Researcher: A binder to this helical surface of FliS, the flagellar export chaperone from Pelagibius, has to cover oily side chains while accommodating the polar and acidic groups beside them. Ours is a nanobody, numbered sequentially along its chain.

The target sequence: MTQSYNALSAYKAASKMVSSLGAVVLLYDAMIKEVAEAKTAIEEGRIEDRFNATQKACKILVGLQSHLDFDKGGDVSLMLDQFYHTIFRDLQQVNMKNSAKGCDEIITALSEVRTSWSELAKNEQRTGSADGKPRQAQAAQEPEKPVDISSLTLSI

The starting nanobody: EVQLVESGGGLVQPGGSLRLSCAASGFTFSDVAMSWVRQAPGKGLEWIGTILKSGIPFYNPSLKSLVTISRDNSKNTLYLQMNSLRAEDTATYYCAANKFFYPGYYYEDADYWGQGTTVTVSS

Modeller: Every structure and binding outcome here is computed, not measured. Initially, the nanobody's CDR2 loop lies against FliS Met79, Phe83 and Glu112, while CDR3 reaches FliS Tyr11, Ser116 and Leu120.

Researcher: The first round is Tyr112Leu, at a CDR3 position with no lasting target contact. Is this variant a stronger binder than the parent sequence?

Modeller: No, it is predicted to be equivalent, so the parent stays. The pose shifts, but leucine finds no steady partner either, which may explain the tolerance.

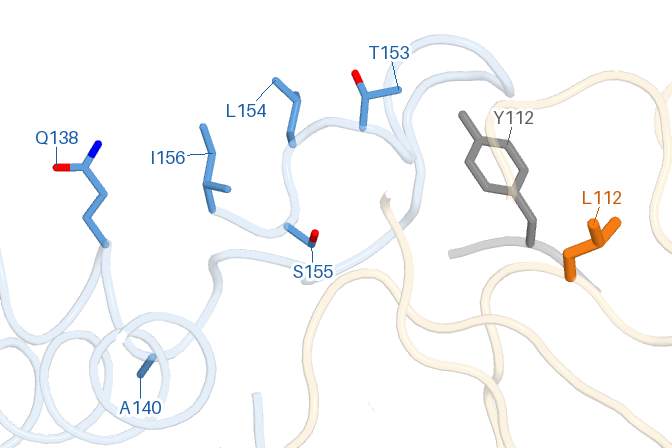
Tyr112Leu is shown with the old side chain gray, the new one orange, and FliS residues, including Leu154 and Ile156, blue. Only one of the repeated predictions is pictured each time, with dashes for its possible hydrogen bonds; the discussion ignores those that don't recur across predictions.

Researcher: In CDR3, Tyr102 touches FliS Ala7, Tyr11, Ser116 and Leu120. Does Tyr102Ile leave binding unchanged?

Modeller: No, predicted binding goes up, and the mutation is kept. Isoleucine retains those contacts except Ser116, and the pose adjusts so that binder Ser54 hydrogen-bonds to FliS Glu112. A compact hydrocarbon may fit this largely nonpolar patch better.

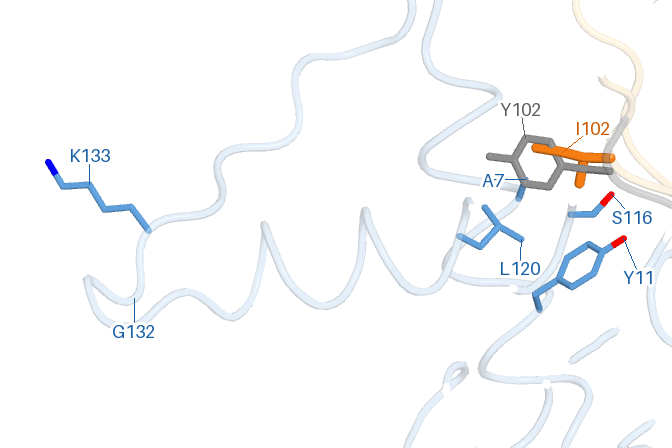
Tyr102Ile is shown with FliS Ala7, Tyr11, Ser116 and Leu120.

Researcher: Binder Lys53 meets FliS Thr108 and makes a backbone hydrogen bond to Glu112. Binder Tyr59 grazes FliS Met79, Tyr105 meets FliS Asn6 and Ala7, and Tyr107 has no steady partner. After Lys53Asn+Tyr59Val+Tyr105Thr+Tyr107Leu, how well does it bind?

Modeller: Probably far less well, with no reliable pose predicted, so the set is dropped. Lost packing could contribute, but no single mutation can be blamed.

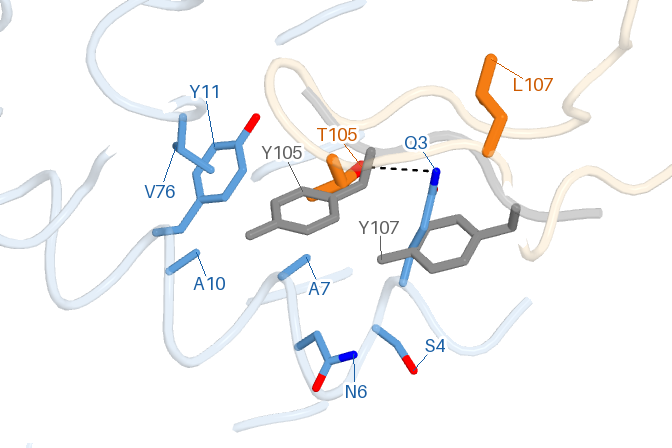
Tyr105Thr and Tyr107Leu appear with FliS Ser4, Asn6 and Ala7.

Researcher: Binder Ile56 rests on FliS Phe83, Thr86 and Ala109, and Pro103 on FliS Tyr11 and Val113. Binder Tyr107 lacks a stable contact, and Glu108 brushes FliS Gln141. Should I expect Ile56Thr+Pro103Leu+Tyr107Phe+Glu108Tyr to leave binding intact, or change it?

Modeller: Expect a large change for the worse; the parent stays. No dependable pose emerges, perhaps because contacts in both loops are disturbed together.

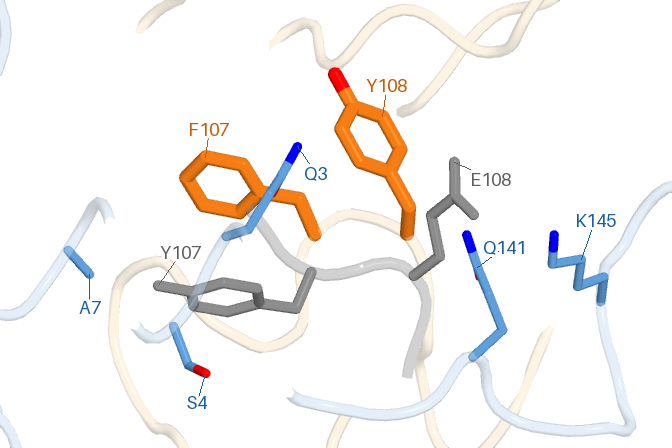
Glu108Tyr and Tyr107Phe are laid onto the parent's pose, with FliS Ser4, Gln141 and Lys145.

Researcher: Leu52 in CDR2 lies against FliS Glu112. Is Leu52Val a stronger binder than the parent sequence?

Modeller: No, it is predicted to be far weaker and is discarded. It cannot be placed confidently on FliS. Valine is still hydrophobic, but shorter and branched nearer the backbone, so shape seems to matter here.

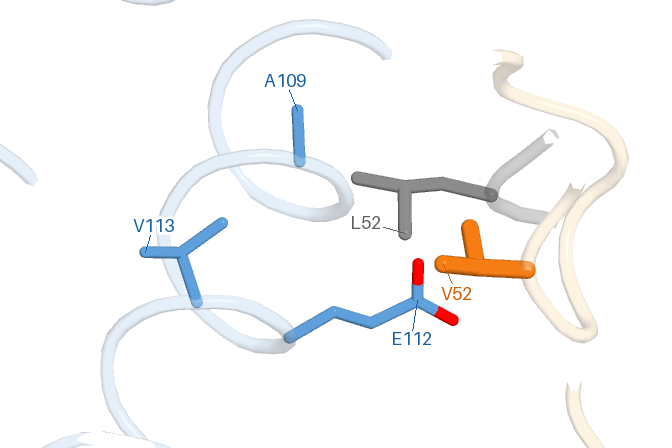
Leu52Val is shown with FliS Ala109, Glu112 and Val113.

Researcher: Does Ile56Thr alone, at the CDR2 contact with FliS Phe83, Thr86 and Ala109, leave binding unchanged?

Modeller: No, computed binding goes down, so isoleucine stays. Threonine keeps only the Phe83 contact. A smaller side chain bearing a hydroxyl probably covers this patch less well.

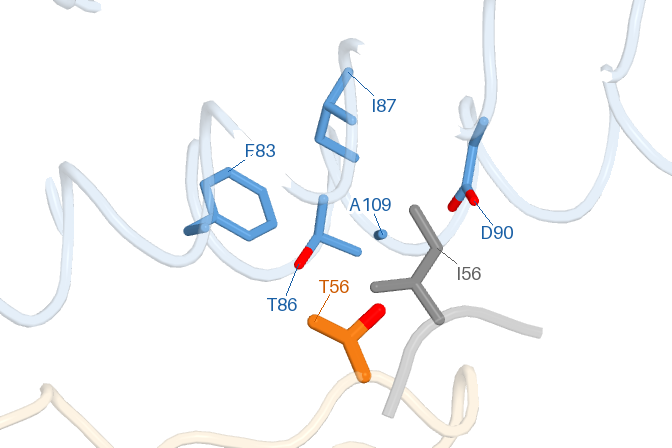
Ile56Thr appears with FliS Phe83, Thr86 and Ala109.

Researcher: Phe100 in CDR3 lies across FliS Thr115, Ser116 and Glu119. After Phe100Val, how well does the nanobody bind?

Modeller: Probably better than before, by the predictions, and valine is carried forward. It only grazes FliS Glu119 in a shifted pose. The contacts don't explain the gain, though a bulky ring may be ill suited to that polar stretch.

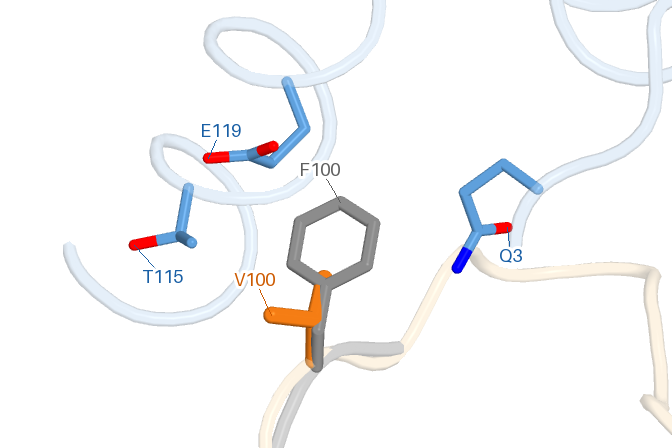
Phe100Val is shown with FliS Thr115 and Glu119, the old binder laid onto the new pose.

Researcher: Binder Leu52 meets FliS Glu112, and Phe58 covers FliS Met79, Phe83 and Val113. Binder Gly104 skims FliS Met79 and Ala140, while Asp109 has no steady partner. Should I expect Leu52Tyr+Phe58Tyr+Gly104Trp+Asp109Leu to leave binding intact, or change it?

Modeller: Change it, much for the worse, with no trustworthy pose predicted. The parent stays. The larger side chains might crowd the interface, but their effects cannot be separated.

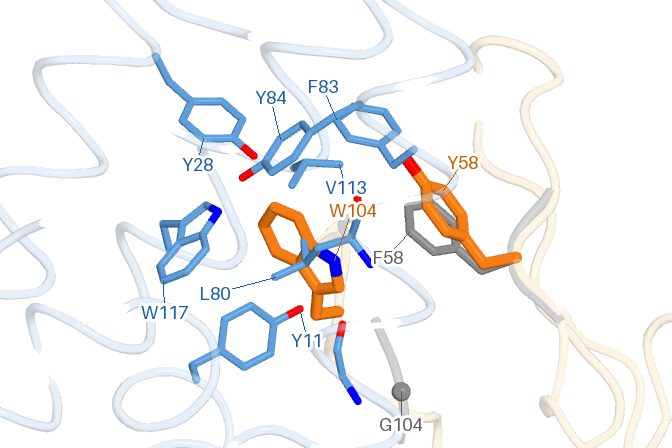
Gly104Trp and Phe58Tyr are laid onto the parent's pose, with FliS Leu80, Phe83 and Val113.

Researcher: Next is Leu52Trp+Ser54Asp+Phe58Arg+Tyr106Leu. Leu52 and Phe58 sit as before. Ser54 touches FliS Thr108 and Ala109, with a backbone hydrogen bond to Glu112, and Tyr106 meets FliS Gln138. Is this variant stronger?

Modeller: No, it is modelled as far weaker and is set aside. Without a reliable pose, reasons are speculative: aspartate could repel FliS Glu112, and arginine brings charge to an oily patch.

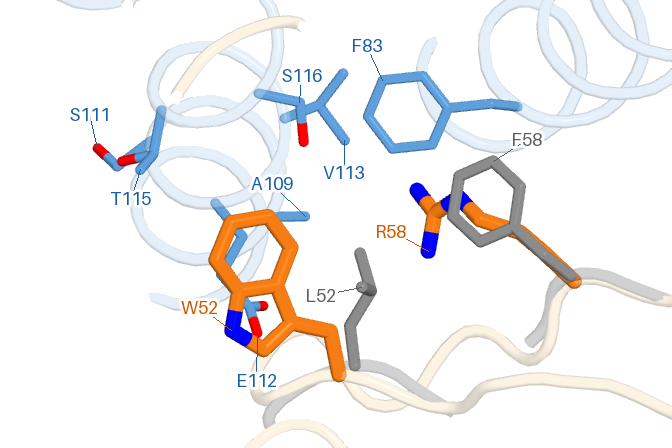
Phe58Arg and Leu52Trp are laid onto the parent's pose, with FliS Phe83, Glu112 and Val113.

Researcher: Lys53 in CDR2 touches FliS Thr108 and Glu112, with a backbone hydrogen bond to the latter. Does Lys53Arg leave binding unchanged?

Modeller: Yes, predicted binding is essentially unchanged, so lysine stays. Arginine keeps those contacts and adds a salt bridge to Glu112. Such charge pairs often gain little because water competes for both partners.

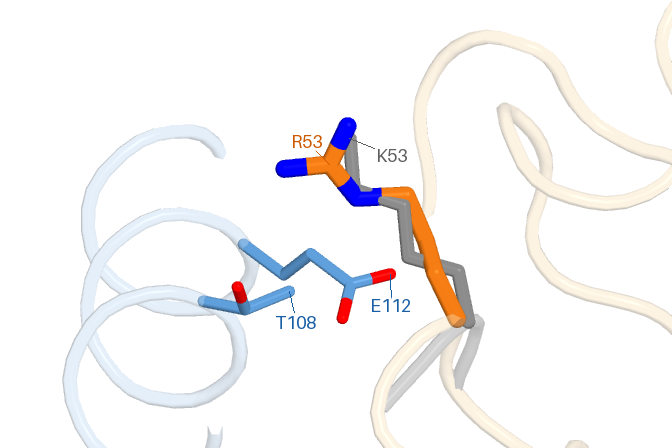
Lys53Arg appears with FliS Thr108 and Glu112.

Researcher: Binder Phe58 still covers FliS Met79, Phe83 and Val113. Pro103 rests on FliS Tyr11 with a backbone hydrogen bond, Tyr105 spreads over a patch including FliS Ala7, Tyr11 and Val76, and Glu108 has no lasting contact. After Phe58Leu+Pro103Phe+Tyr105Gly+Glu108Ser, how well does it bind?

Modeller: Probably better, in a different predicted pose, and this becomes the parent sequence. Phe103 nestles against FliS Tyr11, Val76, Met79, Leu80 and Val113, with backbone hydrogen bonds to Tyr5 and Tyr11. Leu58 meets FliS Gln82 and Phe83, while Gly105 and Ser108 hardly touch the target. Burying the new ring plausibly helps, and glycine may give it room, but the credit belongs to the set.

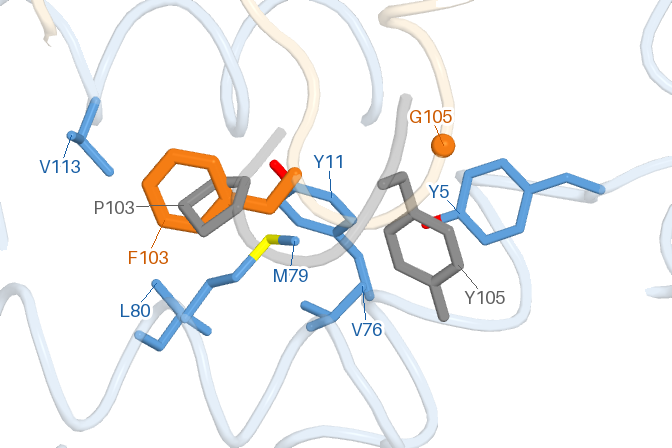
Pro103Phe and Tyr105Gly are shown with FliS Tyr11, Val76, Met79 and Leu80, the old binder laid onto the new pose.

Researcher: Binder Leu52 now touches FliS Phe83 as well as Glu112. Should I expect Leu52Tyr to leave binding intact, or change it?

Modeller: Expect it to become much worse; leucine stays. Tyrosine trades FliS Phe83 for Val113, the pose shifts, and binder Phe103 loses its bond to FliS Tyr5. Since the smaller valine also fares badly, this position seems to need leucine's particular shape.

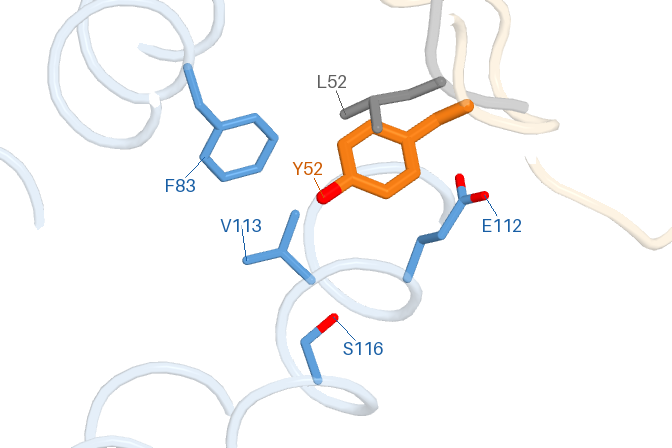
Leu52Tyr appears with FliS Phe83, Glu112 and Val113.

Researcher: Binder Pro57 grazes FliS Gln82, and Leu58 meets FliS Gln82 and Phe83. Ile102 touches FliS Tyr11, Ser116 and Leu120, and Gly105 skims FliS Tyr5. Is Pro57Thr+Leu58Tyr+Ile102Leu+Gly105Tyr stronger than the parent sequence?

Modeller: No, it is predicted to be far weaker, with no convincing pose, and is dropped. Restoring rings at binder positions 58 and 105 might obstruct the new arrangement, though the other mutations could also matter.

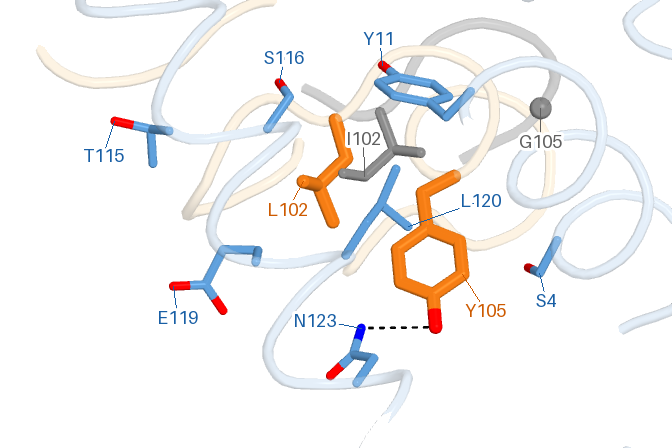
Ile102Leu and Gly105Tyr are shown with FliS Tyr11, Ser116 and Leu120.

Researcher: Phe29 in CDR1 has no steady contact. Binder Ile56 meets FliS Phe83 and Thr86, Phe103 fills its hydrophobic patch, and Ser108 brushes FliS Lys145. Does Phe29Lys+Ile56Thr+Phe103Pro+Ser108Arg leave binding unchanged?

Modeller: No, computed binding falls sharply, so the parent stays. Lys29 finds no partner, and Thr56 only grazes FliS Thr86. Pro103 touches FliS Leu80, Ser116 and Trp117 but lacks the backbone bonds. These losses probably outweigh a new salt bridge from Arg108 to FliS Asp75.

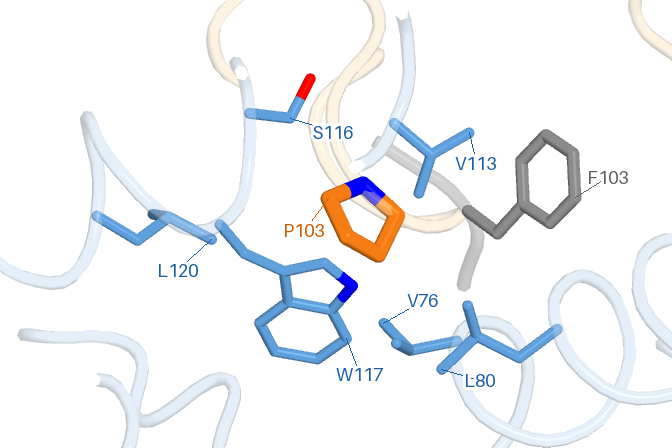
Phe103Pro is shown with FliS Leu80, Ser116 and Trp117, the old binder laid onto the new pose.

Researcher: Phe101 in CDR3 makes a backbone hydrogen bond to FliS Ser116. After Phe101Arg, how well does the nanobody bind?

Modeller: Probably less well, the predictions say, so phenylalanine stays. Arginine merely skims FliS Ser116 and Leu120. Binder Val100 and Ile102 take over the bonding to Ser116, and Ile102 loses FliS Tyr11 and Leu120. The ring may therefore help position the loop.

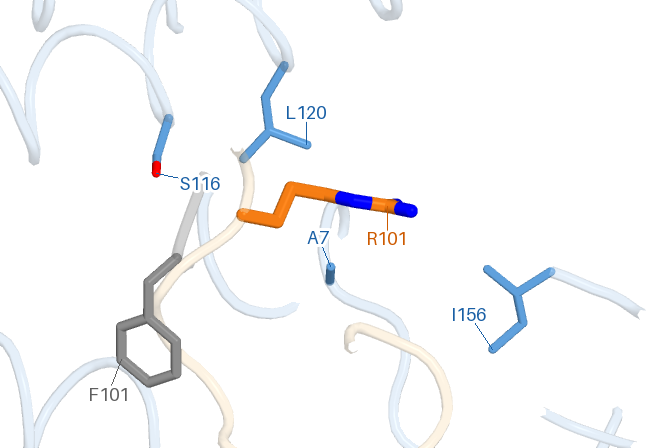
Phe101Arg is shown with FliS Ser116 and Leu120, the old binder laid onto the new pose.

Researcher: Binder Leu52 meets FliS Phe83 and Glu112, Val100 touches FliS Thr115, Phe103 occupies its patch, and Tyr106 has no steady partner. Should I expect Leu52Ser+Val100Tyr+Phe103Ser+Tyr106Ala to leave binding intact, or change it?

Modeller: Expect a large change for the worse; the set is discarded. Ser52 hydrogen-bonds to FliS Glu112, and Tyr100 reaches FliS Ser116, Glu119 and Leu120. However, Ser103 and Ala106 scarcely reach FliS Val76, and binder Ile56 leaves FliS Phe83 and Thr86. The new contacts apparently cannot replace the lost hydrophobic packing.

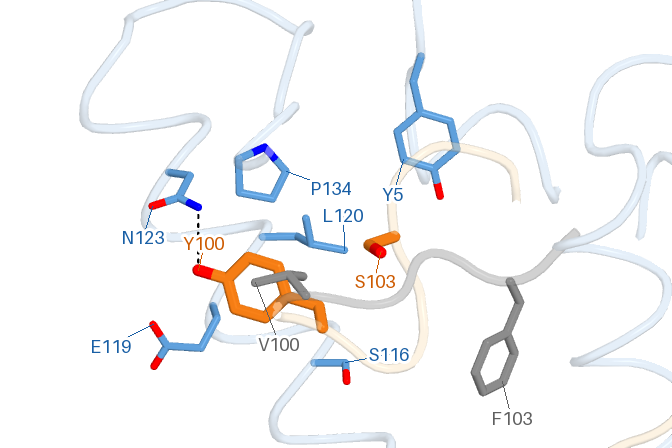
Phe103Ser and Val100Tyr are shown with FliS Ser116, Glu119 and Leu120, the old binder laid onto the new pose.

Researcher: Which design is best overall?

Modeller: The one carrying Phe58Leu+Phe100Val+Tyr102Ile+Pro103Phe+Tyr105Gly+Glu108Ser. It is predicted to bind far better than the starting nanobody, with moderate confidence in the modelled interface.

Its sequence: EVQLVESGGGLVQPGGSLRLSCAASGFTFSDVAMSWVRQAPGKGLEWIGTILKSGIPLYNPSLKSLVTISRDNSKNTLYLQMNSLRAEDTATYYCAANKVFIFGGYYSDADYWGQGTTVTVSS

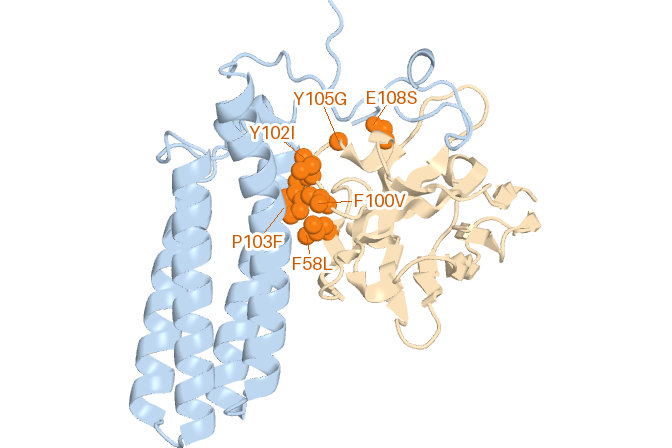
The final complex shows FliS in pale blue and the nanobody in pale orange, with side chains that differ from the start as orange spheres.

Researcher: What does this target want from a binder?

Modeller: The predictions favor closely fitted hydrophobic side chains supported by backbone hydrogen bonds. In CDR2, that means Leu52, Ile56 and Leu58 around FliS Phe83, with binder Lys53 and Ser54 bonding to FliS Glu112. In CDR3, they favor a small Val100, Phe101 at FliS Ser116, a branched Ile102 against FliS Tyr11 and Leu120, and an aromatic Phe103 among FliS Val76, Met79, Leu80 and Val113. Binder Leu58, Phe103, Gly105 and Ser108 are supported only as a group.

They argue against shortening binder Leu52 or giving it a ring, making Ile56 smaller and polar, or putting arginine at position 101. Adding a salt bridge is not enough to raise predicted binding, so hydrophobic packing should not be traded for one.